Biochemist: How does a minibinder cover a site where aromatic rings and prolines sit among histidines, arginines and exposed loop backbone? It has to bury greasy surfaces without stranding polar groups. The target is sirohydrochlorin cobaltochelatase from Rhodobacterales.

Target sequence: MPNALIVAHGQPSDPDPAEAALAAYAAEVDAQCHGVSVGSATLAAPSMLEECLDRLPEDTVIYPLFMAKGWFVTSALPNRLRDRQRRILDPLGVDPQLPALVADALRDVLAENQWKAANTDLVLAAHGSGRSRNPSAVATAFAAELEQHLTFKSSHLGFVEEPPSIAQAATGLTRQALCLPFFACTGGHVLEDVPKELSDAGFIGQVMPVVGELPRIKSHIAATLSTATRQS

Starting binder, 78 residues: MIHIAFFYNEDFIKLESGEIILYYDLDTGELTLRDKDPDEEFIDELKEALEDDFLSDEDKFDALAILFREYLEKKAKQ

Here is the predicted structure of the unmutated complex.
């Protein structure tokens, strides 16, 4: 049976809880896979990635669970492979199907609430960076692509590290509002910042799971891994 | 087991293990490594990560922390 390995950056200061959370995530993906066994490792856990790769077949496919194709995907991950030759897939954040899949996930939540997009406000919460240009550019491009698939009454993009803040983006909205955290994984600092910012804004709408943990996204990753391992 | 002390705030990143200290000033970009036997490959990896346009400050902290642990593990094998 072919193997796939989902890789995220983890928590360098406290690796074990992040490893366990990613393993649970990978188990949910694995349960939806056909003809592939799915495991996980973070970059932050000492030796975990290398040990997993040494136990797995040489044709194991690596899926980077990241919202951008930055240093972690383009340098850190390949460098950790060194003498090992593994196929590294594109990360979640650059998947061309992501906007359409997220639009479908948003439609599911709208239907559950008996809301129409035209009467619902959307807050996109992203990390951004006060010192780097591309984190906000990735989120901005995603927002523009999402608009082509599903148009809300209003759509507001807010950031943890740069203006406009998540609190600014979420201020003045009614209960008929959704907040979508634009992140690949549930993370400690990000999870604390987003709820705090929303509370500061008086946001009383519904907060969705992070993009990477949406059921439709996990199903898509399972299909991607099942397809990718058949090509080897 | 390698122990690392992690210090991260809006001003700097500092990572310590025994006598080895890595410091990065988030405002000025000053990078300092205190190590009696420094490795140039490690310094190059640090610079590559810090020059990347996709990393937030939190991402930079995570990147430096990952690289620092790899560095310490490499030294422990020597």
């Amino acid at each position: 049976m072919p193997n796939a390995l989902i890789v995220a950056h983890g928590q360098p200061s406290d690796p074990d809880p992040a490893e366990a959370a990613l393993a649970a995530y990978a188990a949910e993906v694995d349960a939806q896979c056909h003809g592939v066994s799915v495991g996980s490792a973070t970059l932050a856990a000492p030796s975990m990635l290398e040990e997993c790769l040494d136990r797995l077949p040489e044709d194991t496919v690596i899926y980077p669970l990241f919202m951008a194709k930055g240093w972690f995907v383009t340098s850190a991950l390949p460098n950790r492979l060194r003498d090992r030759q593994r196929r590294i897939l594109d990360p979640l954040g650059v998947d061309p199907q992501l906007p359409a899949l997220v639009a479908d996930a948003l439609r599911d939540v709208l239907a559950e609430n008996q809301w129409k997009a035209a009467n619902t406000d959307l807050v996109l919460a992203a990390h951004g960076s006060g010192r780097s240009r591309n984190p906000s550019a990735v989120a901005t491009a995603f927002a523009a692509e999402l608009e082509q698939h599903l148009t809300f009454k209003s759509s507001h993009l807010g950031f943890v590290e740069e203006p406009p803040s998540i609190a600014q983006a979420a201020t003045g909205l009614t209960r008929q509002a959704l907040c979508l955290p634009f992140f690949a994984c549930t993370g400690g600092h990000v999870l604390e910042d987003v709820p705090k910012e929303l509370s500061d804004a008086g946001f009383i709408g519904q907060v969705m799971p992070v993009v990477g943990e949406l059921p439709r996204i996990k199903s898509h990753i399972a299909a991607t891994l099942s397809t990718a391992t058949r090509q080897s | 087991m390698i122990h690392i002390a992690f210090f991260y705030n809006e001003d700097f990143i500092k990572l310590e293990s025994g006598e080895i200290i890595l410091y990065y000033d988030l405002d000025t970009g000053e990078l300092t490594l205190r190590d009696k036997d420094p490795d140039e490959e490690f310094i190059d990896e640090l610079k590559e990560a810090l020059e990347d346009d996709f990393l937030s400050d939190e991402d930079k902290f995570d990147a430096l922390a990952i690289l620092f642990r790899e560095y310490l593990e490499k030294k422990a094998k020597q």

Structural biologist: The structures and binding outcomes here are all predictions, with nothing measured. Each mutant is built on the current lead, the best design so far, and compared with it.

Biochemist: What does A65G do in the binder's second helix?

Structural biologist: It scores above the start and becomes the current lead. Ala65 rests against target Pro12, whereas glycine only grazes it, and binder Ile66 now reaches target Phe72. Glycine usually costs helix stability, but removing the methyl may let this helix settle better.

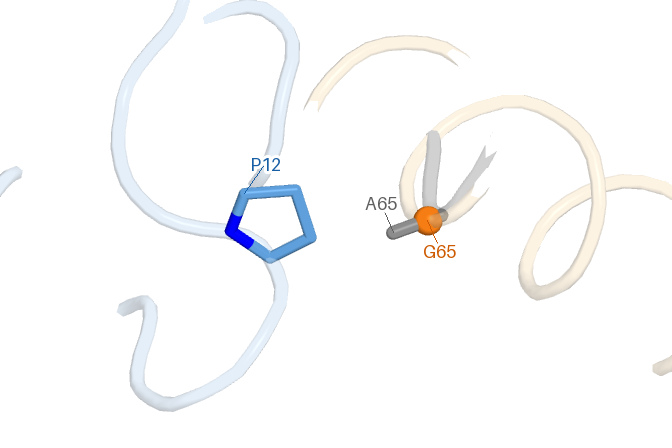
A65G beside target Pro12, with the old side chain gray, the new one orange and target residues blue. Only one of the repeated predictions is pictured each time, with dashes for its possible hydrogen bonds; the text follows the consensus of the predictions, so the two can differ.

Biochemist: And D53L, in the loop between the helices?

Structural biologist: Predicted affinity is far lower. Leucine touches target Asn134, but the backbone hydrogen bond to that residue disappears, as does binder Leu55's to target Ser132. Aspartate may support the loop shape these bonds need.

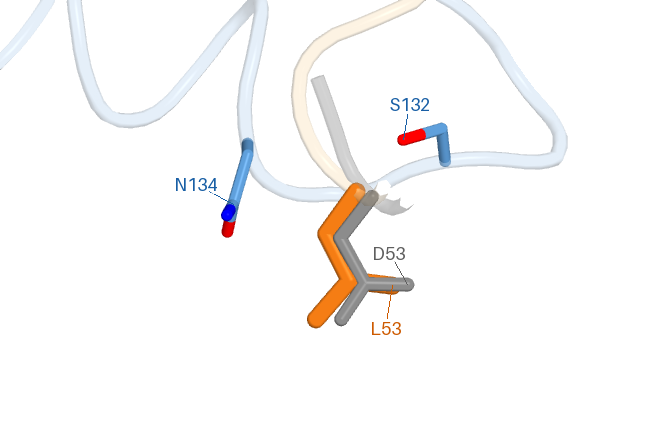
D53L with target Ser132 and Asn134.

Biochemist: What about F6Y, in the first strand?

Structural biologist: The swap is predicted to be neutral, so Phe6 stays. Either ring covers target Pro12 and Ser13. Tyrosine gains a hydrogen bond to the Pro12 backbone while binder Arg69 loses its own, possibly an even trade.

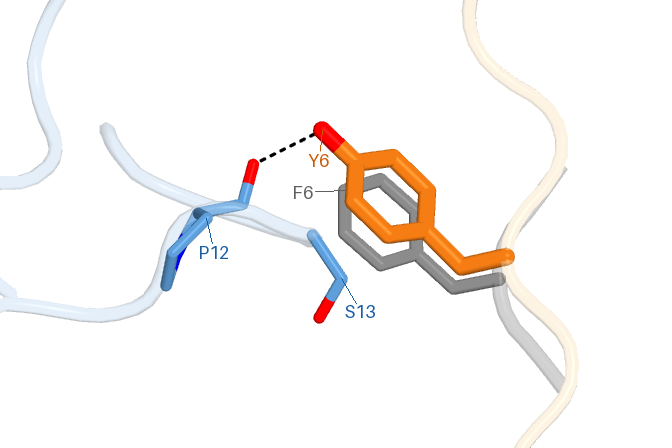
F6Y with target Pro12 and Ser13.

Biochemist: How does A49L fare in the first helix?

Structural biologist: It scores far below the current lead. Both side chains touch target Trp71, so the contacts don't explain the drop. Leucine may simply be too bulky there.

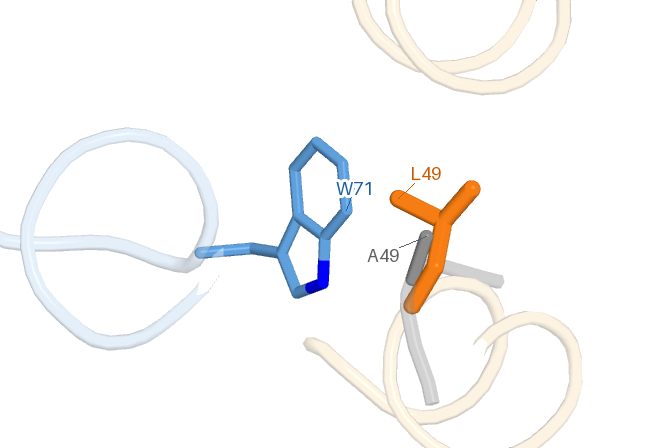
A49L beside target Trp71.

Biochemist: And I66R, in the second helix?

Structural biologist: It is predicted to be strongly deleterious. Isoleucine nestles among target Pro12, Leu43, Ala44 and Phe72, a nonpolar patch that probably resists a buried charge. The mutant cannot be placed reliably, so its contacts are unknown.

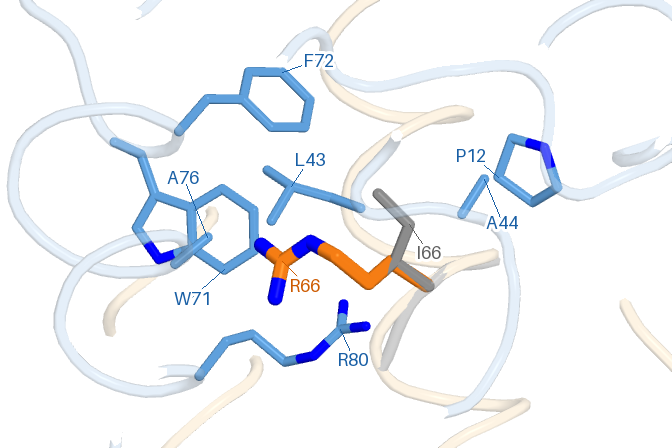
I66R laid onto the earlier design's pose, with target residues including Pro12, Leu43, Ala44 and Phe72.

Biochemist: What happens with D59Y, earlier in that helix?

Structural biologist: Predicted affinity is much lower. Asp59 lies against target Phe72, and with tyrosine no trustworthy binding arrangement emerges. Perhaps the larger ring doesn't fit, even beside an aromatic neighbor.

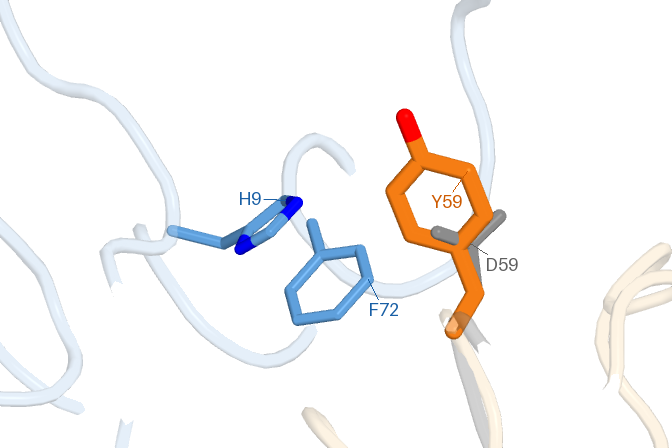
D59Y superimposed on the earlier design's pose, with target His9 and Phe72.

Biochemist: And D62N, one turn along?

Structural biologist: This swap is predicted to be beneficial and joins A65G in the current lead. Asparagine keeps the contact with target Pro12 but leaves target His9, which binder Ile66 now touches. Binder Asp53 also gains a hydrogen bond to the backbone of target Arg133. A neutral amide may be easier to bury here than a carboxylate.

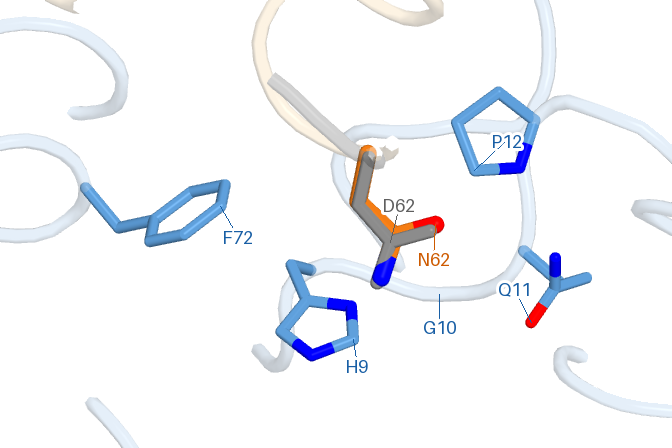
D62N with target His9, Gly10, Gln11, Pro12 and Phe72.

Biochemist: What does the loop swap L26F do?

Structural biologist: It scores about level with the current lead and isn't kept. A backbone hydrogen bond to target Arg131 gives way to packing against that residue, which may compensate.

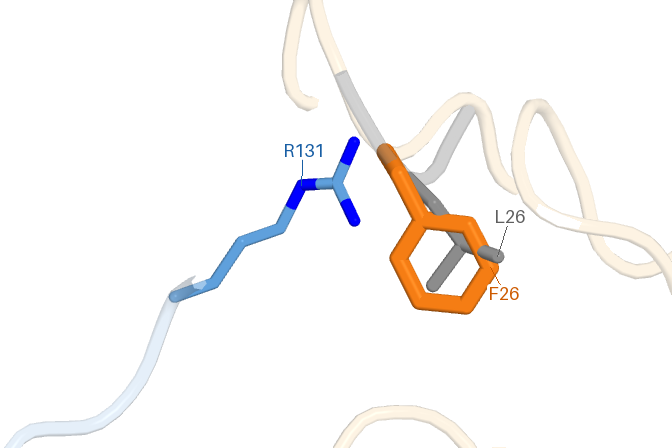
L26F beside target Arg131.

Biochemist: How about the charge reversal E48K, in the first helix?

Structural biologist: Predicted affinity is essentially unchanged, and Glu48 stays. Lysine loses contact with target Trp71 but still hydrogen-bonds to target Ser75, suggesting that the sign of the charge matters little.

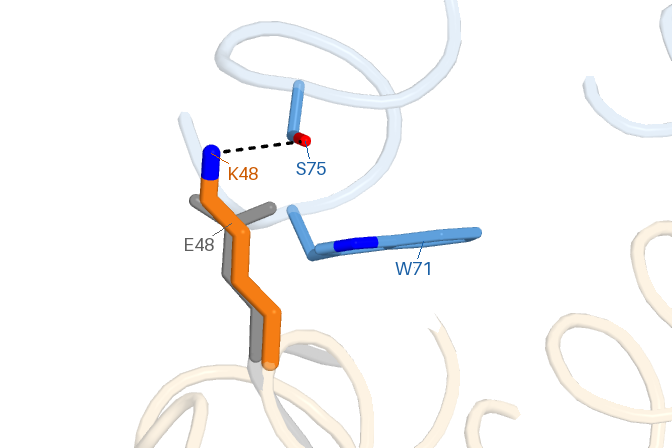
E48K with target Trp71 and Ser75.

Biochemist: And L55H, between the helices?

Structural biologist: That mutant scores below the current lead. Histidine still touches target Trp71 and Phe72, but the backbone bond to target Ser132 goes, along with binder Asp53's polar links to target Arg133 and Asn134. The more polar ring may unsettle the loop.

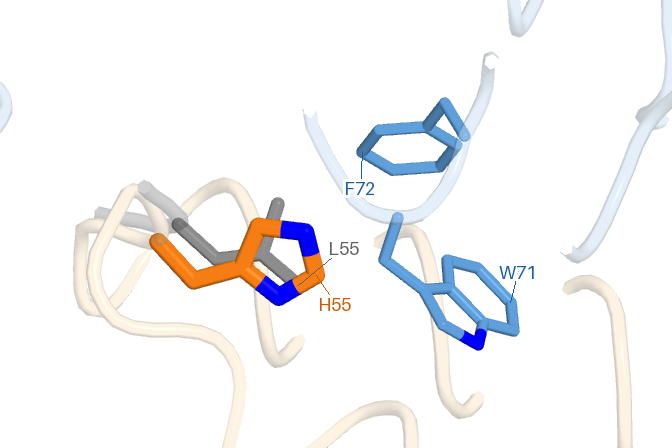
L55H with target Trp71 and Phe72.

Biochemist: What does G65A do now that the binder has Asn62?

Structural biologist: The reversal is predicted to be deleterious. Alanine presses on target Pro12 again, while binder Ile66 loses target His9 and Phe72, and binder Glu70 stops packing against target Arg80. The methyl seems to prop the helix away.

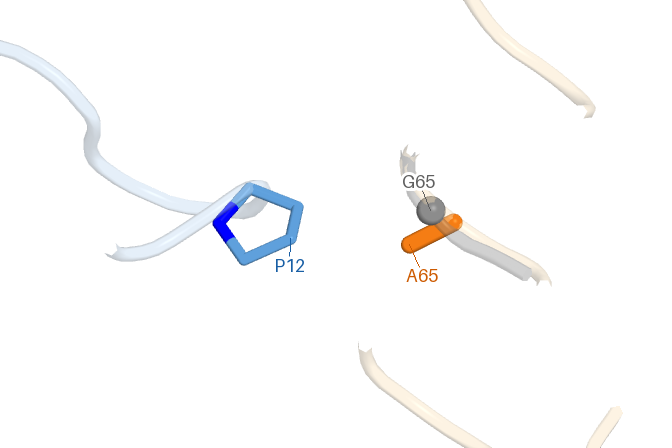
G65A beside target Pro12.

Biochemist: And G65W?

Structural biologist: It scores far below the current lead. Where glycine hardly reaches the target, tryptophan covers its Pro12 and Ser13 and hydrogen-bonds to the Pro12 backbone. But binder Phe6, Ser56 and Ile66 lose target Pro12, His127 and His9, respectively. The big ring apparently gains contacts at the expense of others.

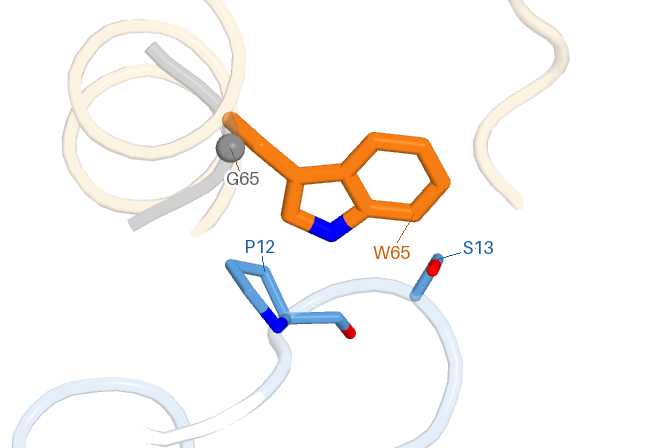
G65W with target Pro12 and Ser13.

Biochemist: Back in the first strand, what about F6S?

Structural biologist: Computed affinity is far lower. Serine abandons target Pro12 and only brushes Ser13, and binder Asp53 loses hydrogen bonds to target Arg133 and Asn134. Since tyrosine is tolerated, a ring here probably helps seat the binder.

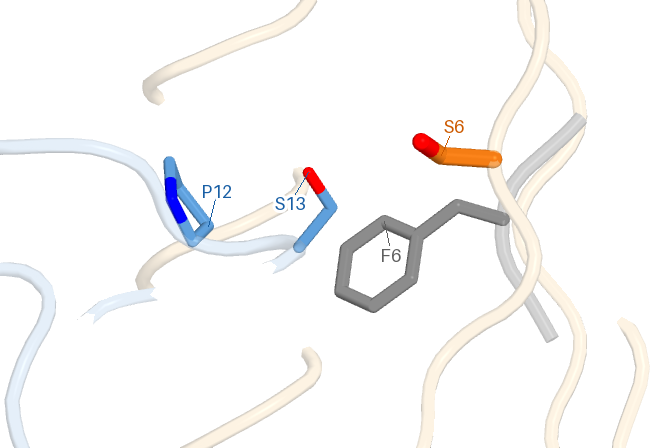
F6S with target Pro12 and Ser13.

Biochemist: How does E70W fare in the second helix?

Structural biologist: It scores below the current lead. Tryptophan touches target Pro46, Glu50 and Arg80, but forfeits glutamate's salt bridge to Arg80. That loss may outweigh both the added packing and a new bridge from binder Glu41 to target Arg82.

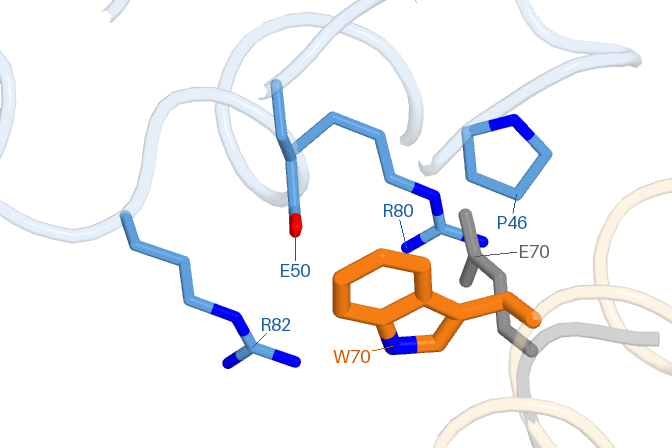
E70W with target Pro46, Glu50, Arg80 and Arg82.

Biochemist: And G29K, in the fourth strand?

Structural biologist: Predicted affinity is higher, and this mutant becomes the current lead. Neither residue touches the target consistently, so contacts offer no explanation. Lysine may stabilize the strand better than flexible glycine does.

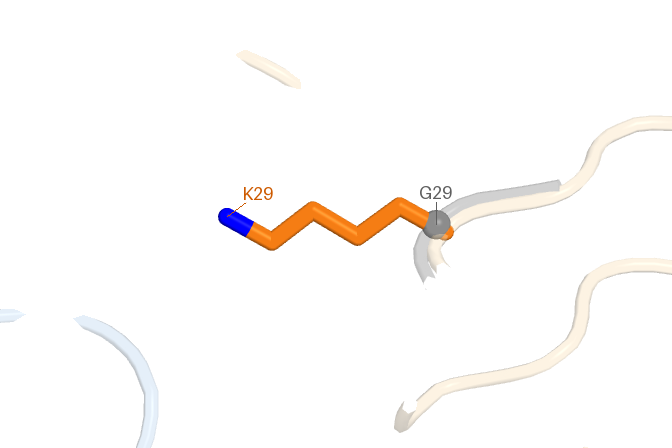
G29K, with no target residue near enough to be drawn.

Biochemist: What does the loop swap L26Y do?

Structural biologist: It is predicted to be deleterious. Tyrosine keeps leucine's packing against target Arg131 but drops the backbone hydrogen bond. Phenylalanine loses that bond without penalty in an earlier lead, so other losses may matter more: binder Glu10's bond to target Arg131 and binder Asp53's to target Arg133.

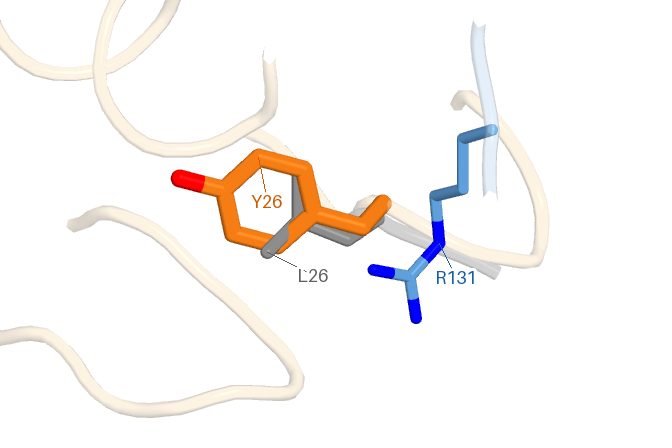
L26Y beside target Arg131.

Biochemist: Which design comes out best overall?

Structural biologist: The one carrying G29K + D62N + A65G. It scores far above the start, and its interface is predicted with confidence.

Final sequence: MIHIAFFYNEDFIKLESGEIILYYDLDTKELTLRDKDPDEEFIDELKEALEDDFLSDEDKFNALGILFREYLEKKAKQ

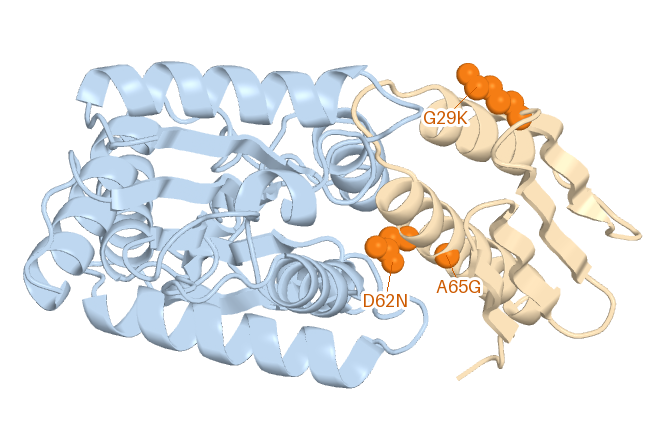
The whole final complex, with the target pale blue, the binder pale orange and side chains that differ from the start as orange spheres.

Biochemist: So what does this target want from a binder?

Structural biologist: The predictions favor a close fit around target Pro12. On the binder, that means an aromatic ring at position 6, a neutral amide at 62, glycine at 65 and nonpolar isoleucine at 66. Against target Trp71 and Phe72, they favor the binder's small Ala49, aliphatic Leu55 and compact Asp59.

Among polar contacts, they favor binder Asp53 bonding to target Arg133 and Asn134, and binder Glu70 pairing with target Arg80. Binder position 26 accepts leucine or phenylalanine beside target Arg131, and position 48 accepts glutamate or lysine. Away from the interface, lysine is preferred to glycine at 29.

They argue against extra bulk at binder positions 49, 59 and 65, arginine at 66, serine at 6, histidine at 55 and tyrosine at 26. They also discourage trading the polar bonds of Asp53 or Glu70 for hydrophobic packing.